# Substitutions at the interface between a minibinder and phage tail protein E

The target was phage tail protein E, possibly represented here by a single domain. Its binding site was a largely helical surface with a hydrophobic middle, bordered by acidic side chains and by a loop near the C-terminus.

Target sequence: MSVNPAQQIKQDLGVQTIVTLKYPVRLATGETLQKVTVRRPKVGDLRAVMHIENEAEQGLMLVSRVTGLVPEDLDELDLKDLEALQATFRTEEEAV

Starting binder sequence: SSPDEIILYKIMLRFLLYLRAGGKVSKEIRRKIADEVVKEKEEKGLSYDEMRELALKRLEEAQ

Predicted complex (target, then binder):
Amino acid sequence: MSVNPAQQIKQDLGVQTIVTLKYPVRLATGETLQKVTVRRPKVGDLRAVMHIENEAEQGLMLVSRVTGLVPEDLDELDLKDLEALQATFRTEEEAV
Amino acid sequence: SSPDEIILYKIMLRFLLYLRAGGKVSKEIRRKIADEVVKEKEEKGLSYDEMRELALKRLEEAQ
């Protein structure tokens, strides 16, 4: 498991996706974040954010929940990396 | 898709379009694109990746 200590993800029985950041982030802890583990969104995640009117805040909060990264650290992400994290939010598994 | 998945897709597309366009395209237009593209995904059976690409195409057309 390559979960960075700054990620506060509860253990999940489902599939997790690892995203390698193009632009690593210096975390508030002083550590460098290069890989982010993203779990699949759950109903509770949607319930936590579905009433947020601001779409930027809503999107960031959802990312925060499924990555375990605090909002302060998310604010440091390159926009391309944030987009890459968001791209992994599939709720369905593609057949191969 | 389930009602929760539809909500998730709308949230994700609105965020994506915000990240790519920000203030270049109004919030109203970004939300209209997101709603229409999710509807097309459900009607045509688009994959998640196809849905995202369609939304970006519509965003480009709106600029």

The binder had 63 residues in three helices. Helix 1 lay across the middle of the site, helix 2 passed target Glu55, and helix 3 faced target Gln86, Ala87 and Arg90. All structures and binding outcomes described here came from computation, with no experimental measurement behind them. Each design was made by substitution in the incumbent, the best binder up to that point.

## The charged rim of the site

Design 1 changed lysine 41 to threonine and scored about level with the starting binder. Lys41, on helix 2, had formed a salt bridge with target Glu92, whereas the shorter, neutral threonine made no lasting contact. The bridge therefore appeared to contribute little, as is common for ion pairs exposed to water. The starting binder remained the incumbent.

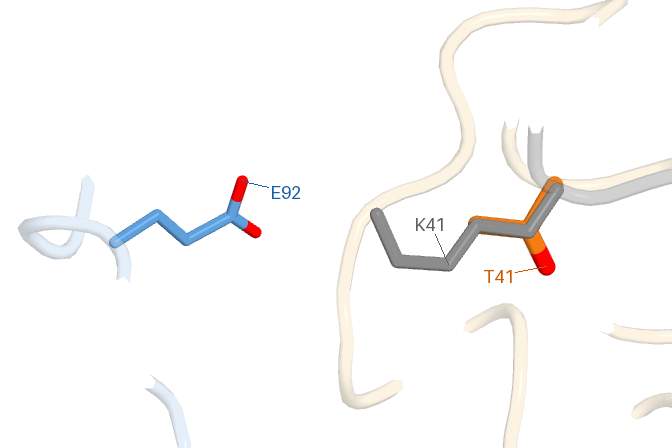
Lysine 41 to threonine near target Glu92, with the old side chain in gray, the new one in orange and the target in blue. Each close-up shows one of several predicted models, with close polar atoms joined by dashes; the text counts only contacts that most of the models share.

Design 2 combined lysine 27 to arginine with aspartate 49 to glutamine, and predicted binding was stronger. Lys27 had only rested against target Glu55, but Arg27 formed a salt bridge with it, a pairing suited to arginine's broad guanidinium group. On helix 3, position 49 exchanged its salt bridge with target Arg90 for a hydrogen bond to the backbone of target Ala87. Either substitution could have produced the gain, and both were carried into the new incumbent.

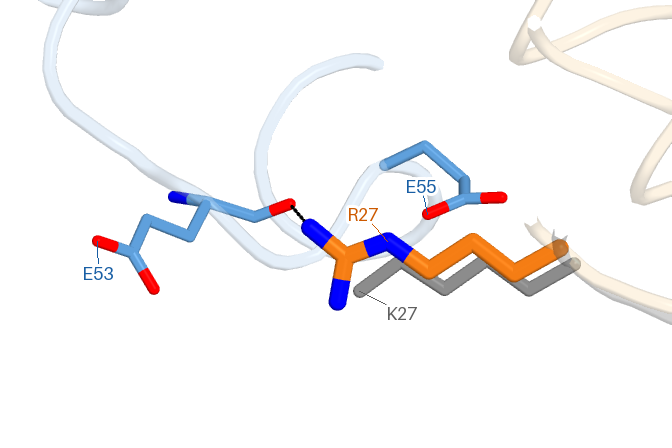
Lysine 27 to arginine, with target Glu53 and Glu55.

In design 3, changing tyrosine 9 to aspartate left predicted binding essentially unchanged. Tyr9, on helix 1, had hydrogen-bonded to target Thr91 and Glu92, while Asp9 paired with target Arg90. Binder Glu5 also gained a bridge to that arginine, but binder Lys41 came near its like charge, and binder Tyr48 lost some contacts. These changes may have cancelled out, and Tyr9 was retained.

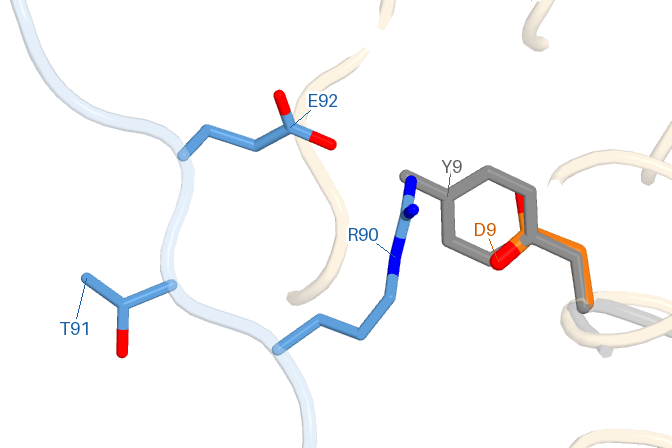
Tyrosine 9 to aspartate beside target Arg90, Thr91 and Glu92.

## The target segment from Glu83 to Glu92

Design 4 changed methionine 12 to alanine and glutamine 49 back to aspartate, with a positive predicted effect. Like methionine, Ala12 packed against target Phe89 and hydrogen-bonded through its backbone to target Gln86, so these contacts did not require a long side chain. Asp49 recovered the salt bridge to target Arg90, and binder Arg31 gained one to target Glu53. The contributions of the two substitutions could not be separated. This design became the incumbent.

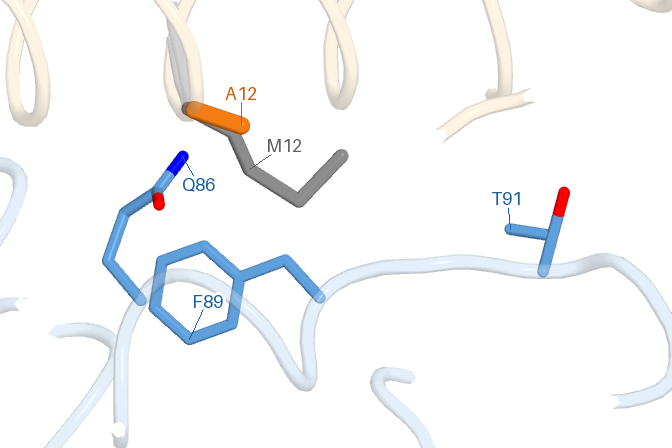
Methionine 12 to alanine, with target Gln86, Phe89 and Thr91.

Design 5, with arginine 20 to lysine and tyrosine 48 to lysine, scored far below the incumbent and was discarded. Arg20 had bridged to target Glu83. Tyr48 had lain against target Ala87, Phe89 and Arg90 while hydrogen-bonding to target Gln86. The variant had no reliable binding geometry, so its contacts were unknown. Lysine preserved the charge at position 20, but at position 48 it replaced an aromatic ring with a positive group that target Arg90 might repel.

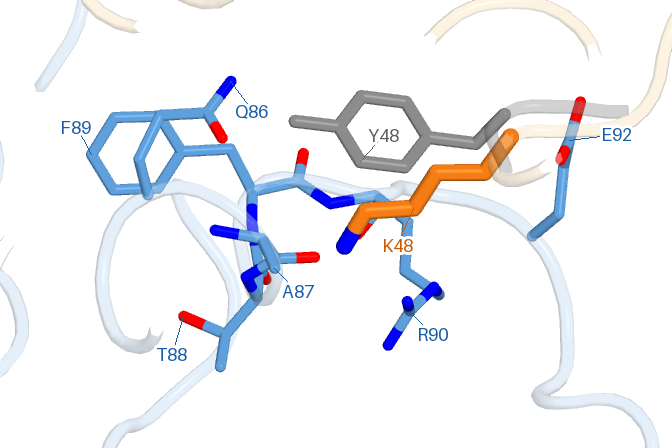
Tyrosine 48 to lysine, overlaid on the incumbent's pose, with target Gln86 through Arg90 and Glu92.

Design 6 changed arginine 31 to asparagine and tyrosine 48 to glutamine, and was expected to be a much weaker binder. It could not be placed on the target with confidence. Arg31 had formed salt bridges with target Glu53 and Glu55, which a neutral asparagine could not reproduce, and glutamine lacked the flat packing surface of Tyr48. Either loss, or both, might have been responsible. Neither substitution was kept.

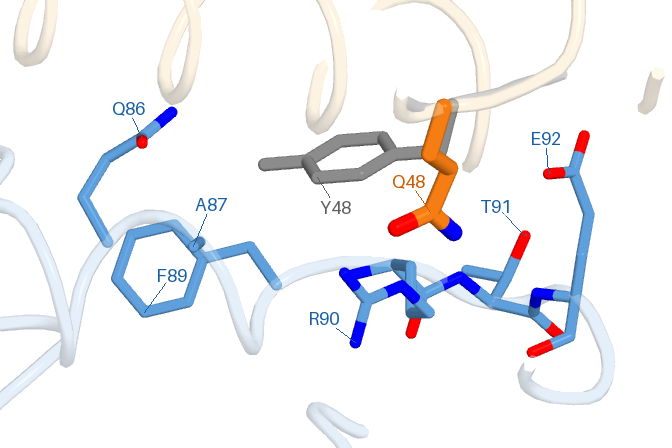
Tyrosine 48 to glutamine, superposed on the incumbent's pose, near target Gln86, Ala87, Phe89 and Arg90.

Design 7 carried arginine 20 to lysine alone, and the predicted effect was neutral, leaving the incumbent in place. Lys20 maintained the salt bridge to target Glu83 and packed against it, despite lying near the positive target Lys80. Either basic residue seemed adequate here, which pointed to Lys48 as the likely cause of the loss in design 5.

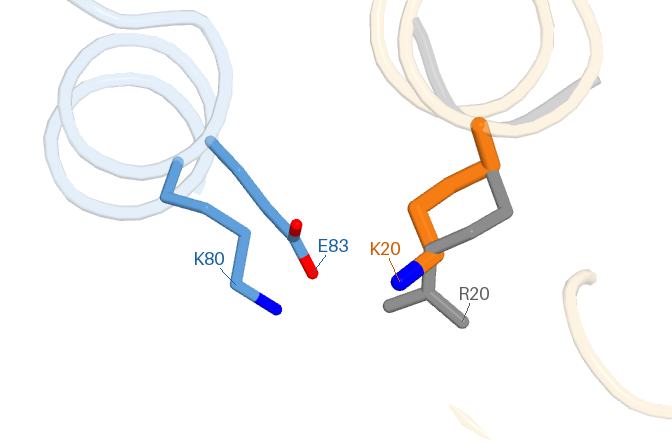
Arginine 20 to lysine, with target Lys80 and Glu83.

The substitution in design 8, alanine 12 to histidine, was computed to be highly unfavorable. His12 hydrogen-bonded to target Gln86 but no longer packed against target Phe89, and the binder shifted on the site. Hydrogen bonds from binder Tyr9 to target Thr91 and from binder Tyr48 to target Gln86 were lost. The rigid imidazole ring probably did not fit where the methyl group had sat, and Ala12 was retained.

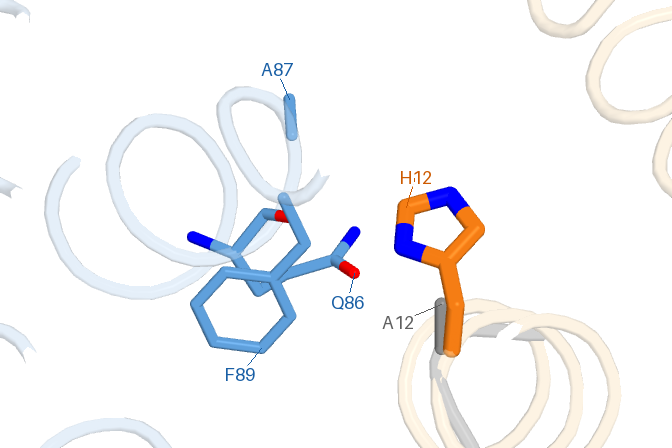
Alanine 12 to histidine next to target Gln86, Ala87 and Phe89.

## The target's Glu55 patch and Arg90 loop

Design 9 changed arginine 30 to lysine, and predicted binding was far weaker. Arg30 had formed a salt bridge from helix 2 to target Glu55, and the lysine variant gave no dependable model of the complex. Because the charge was conserved, the reach or hydrogen-bonding geometry of arginine may have mattered, although the contacts alone did not explain so large a loss. Arg30 stayed.

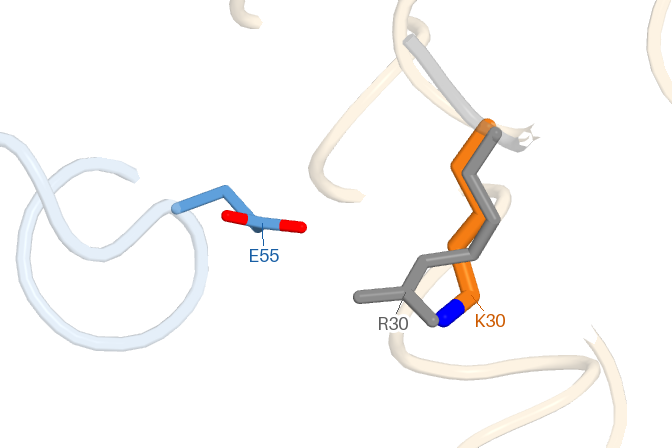
Arginine 30 to lysine, overlaid on the incumbent's pose, with target Glu55.

Design 10 changed tyrosine 48 to glutamate and scored above the incumbent, which it replaced. Position 48 gave up its hydrogen bonds to target Gln86 and engaged the adjoining loop more closely. Glu48 formed a salt bridge with target Arg90 and hydrogen bonds to the side chain of target Thr91 and the backbone of Thr91 and Glu92. A carboxylate can both pair with arginine and accept bonds from backbone amides, which plausibly outweighed the nearby negative charge of target Glu92. Binder Ile11 and Phe15 also gained packing against target Phe89 and Leu82, respectively.

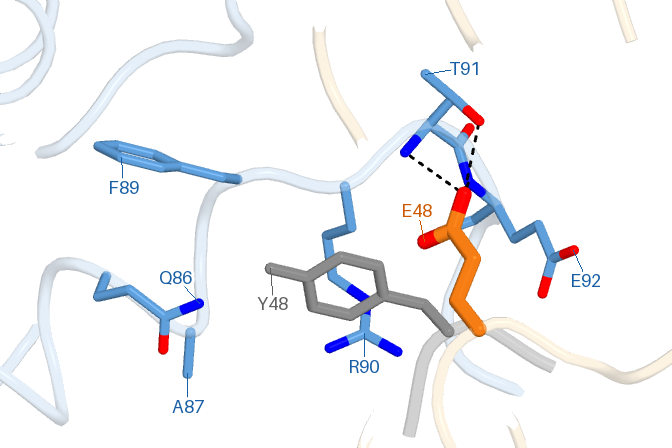
Tyrosine 48 to glutamate, with target Gln86, Ala87 and Phe89 through Glu92.

Design 11 paired leucine 8 to methionine with arginine 14 to glutamate, and the predicted effect was strongly negative. Leu8 had nestled among target Pro41, Leu46, Phe89 and Arg90, and Arg14 had lain against target Glu55. The variant's placement was too uncertain to assign contacts. Glu14 would have brought a negative charge toward an acidic patch, and flexible methionine may have fitted less well than branched leucine, but neither was tested alone. Both were dropped.

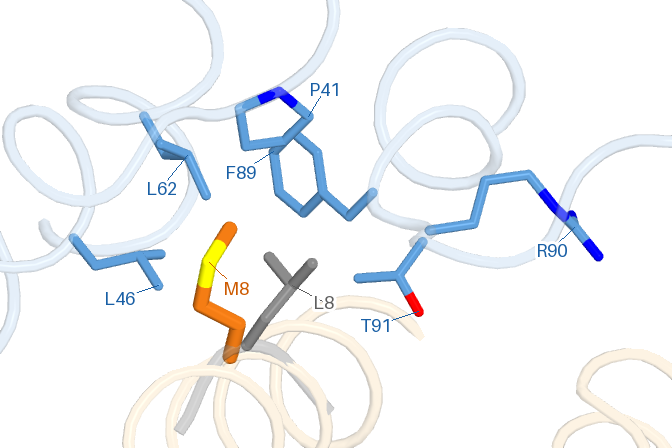
Leucine 8 to methionine, superposed on the incumbent's pose, among target Pro41, Leu46, Leu62 and Phe89 through Thr91.

With tyrosine 18 to tryptophan and arginine 30 to alanine, design 12 was expected to bind much more weakly and was set aside. No convincing bound arrangement emerged. Tyr18 had covered target Glu55 and Ala56, where a larger indole might have been crowded, and alanine could not supply the salt bridge of Arg30. The result agreed with the sensitivity of position 30 in design 9, leaving the effect of tryptophan unresolved.

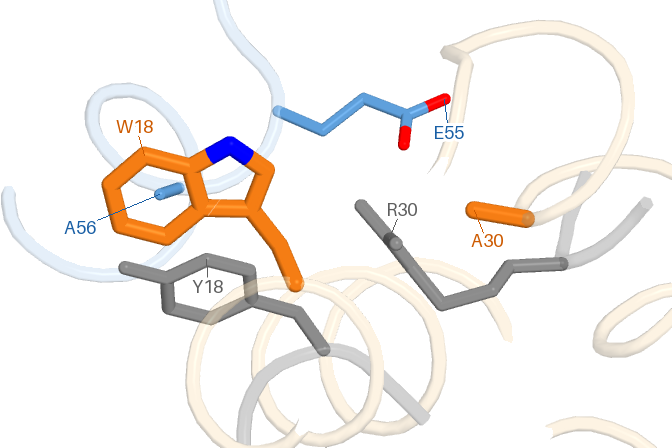
Tyrosine 18 to tryptophan and arginine 30 to alanine, with target Glu55 and Ala56.

Design 13 changed arginine 14 to phenylalanine and glutamate 48 back to tyrosine. It scored far below the incumbent, had no well-defined position on the target and was not adopted. The reversion removed the carboxylate that had engaged the target's Arg90 loop, while Phe14 removed a positive charge beside target Glu55. Since earlier incumbents had accommodated Tyr48, Phe14 was the likelier source of so severe a loss.

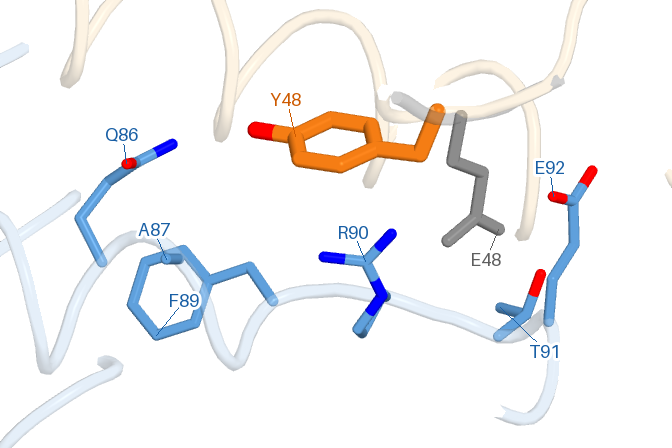
Glutamate 48 to tyrosine, overlaid on the incumbent's pose, with target Gln86, Ala87 and Phe89 through Glu92.

## The binding face of helix 1 and its flanks

In design 14, alanine 12 to methionine together with arginine 27 to lysine was computed to be very unfavorable. Met12 kept the contacts with target Gln86 and Phe89, but Lys27 only grazed target Glu55, where arginine had formed a salt bridge. Binder Leu8 also lost its packing against target Leu46 and Phe89. The missing bridge and a disturbed seating of helix 1 could each have contributed. The incumbent was unchanged.

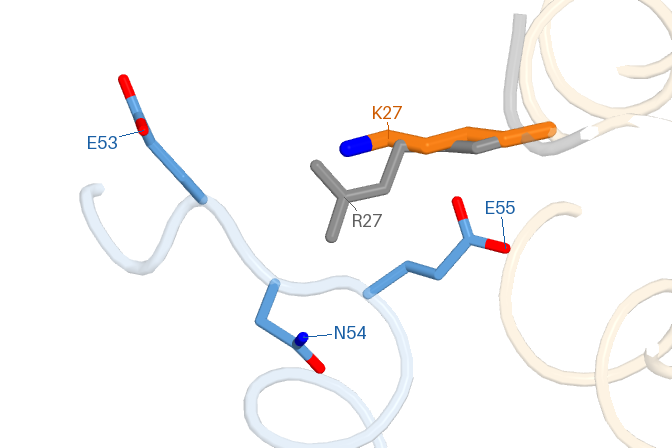
Arginine 27 to lysine near target Glu53, Asn54 and Glu55.

Design 15 changed tyrosine 18 to arginine, which made predicted binding much weaker. The tyrosine ring had packed against target Glu55 and Ala56, and no trustworthy complex was obtained with arginine in its place. Although a positive residue might seem suited to this acidic region, the position apparently depended more on the ring's shape, or could not accept another charge near the binder's existing arginines. Tyr18 was kept.

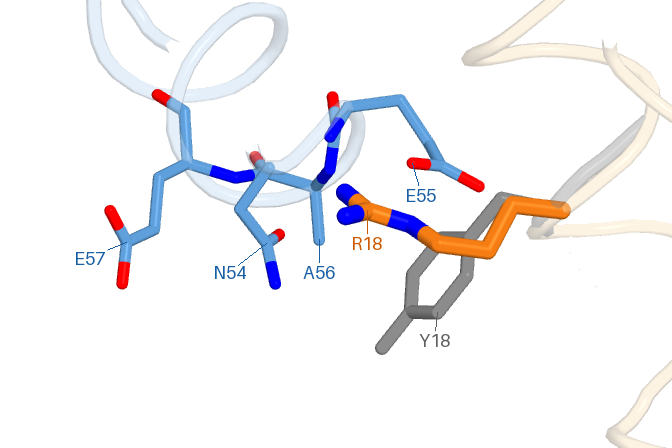
Tyrosine 18 to arginine, superposed on the incumbent's pose, with target Asn54 through Glu57.

Design 16 introduced alanine 12 to tyrosine, with a large negative predicted effect. Tyr12 packed against target Gln86 and Phe89 but lost the backbone hydrogen bond that alanine had made to Gln86. Binder Glu5, Leu8 and Ile11 lost packing against target Thr91, Arg90 and Phe89, respectively. As with histidine, a ring here seemed to hold helix 1 away from the target, and the substitution was not carried forward.

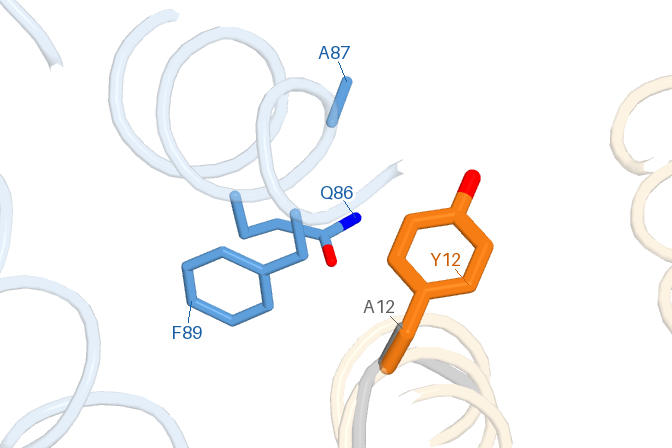
Alanine 12 to tyrosine, with target Gln86, Ala87 and Phe89.

Design 17 combined arginine 20 to leucine with arginine 52 to alanine and scored far below the incumbent. Its binding mode was unresolved. Leucine could not replace the salt bridge from Arg20 to target Glu83. Alanine likewise lacked the reach of Arg52, which had touched target Ala87 and hydrogen-bonded to the backbone of target Phe89. The loss could not be assigned to either substitution, and both were rejected.

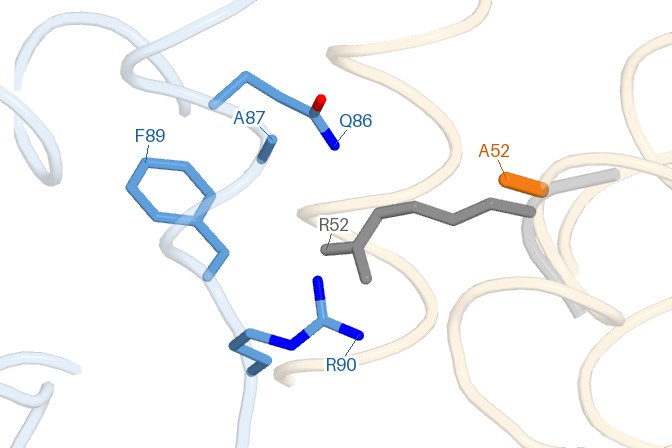
Arginine 52 to alanine, overlaid on the incumbent's pose, with target Gln86, Ala87, Phe89 and Arg90.

## The interface as a whole

Design 10 was the best overall, with a confidently modelled interface and far stronger predicted binding than the starting binder. Its net substitutions were methionine 12 to alanine, lysine 27 to arginine and tyrosine 48 to glutamate.

Final binder sequence: SSPDEIILYKIALRFLLYLRAGGKVSREIRRKIADEVVKEKEEKGLSEDEMRELALKRLEEAQ

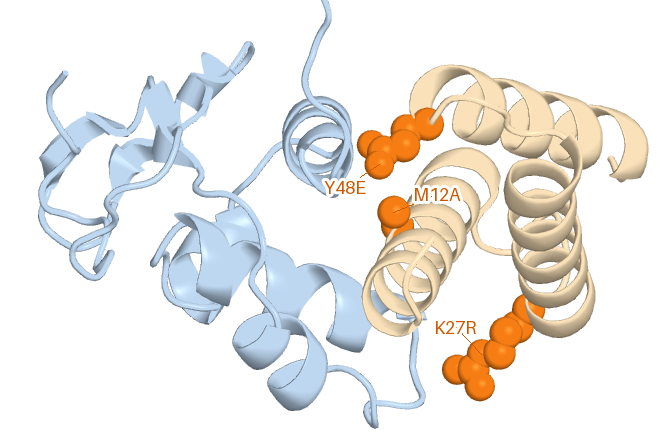
The final complex, with the target in pale blue, the binder in pale orange and the side chains that differ from the start as orange spheres.

The predictions favored a binder that laid a hydrophobic helix across the site, with Leu8 against target Pro41, Leu46 and Phe89, and Tyr18 over target Glu55 and Ala56. Binder Ile11, Phe15, Leu16 and Leu19 added to this face but were never varied. At position 12, close to target Gln86 and Phe89, a small side chain appeared to fit best.

Around that core, the predictions favored complementary charges: arginines at binder positions 14, 27, 30 and 31 around target Glu55, arginine or lysine at position 20 facing target Glu83, and Glu48 with Asp49 at the target's Arg90 loop. Among these, single substitutions most directly supported Arg30 and Glu48, whereas the outlying salt bridge from binder Lys41 seemed dispensable. The changes to avoid, on the computed evidence, were a ring at position 12, arginine at position 18, lysine at position 30 and, probably, a positive charge at position 48 or the loss of arginine at position 14.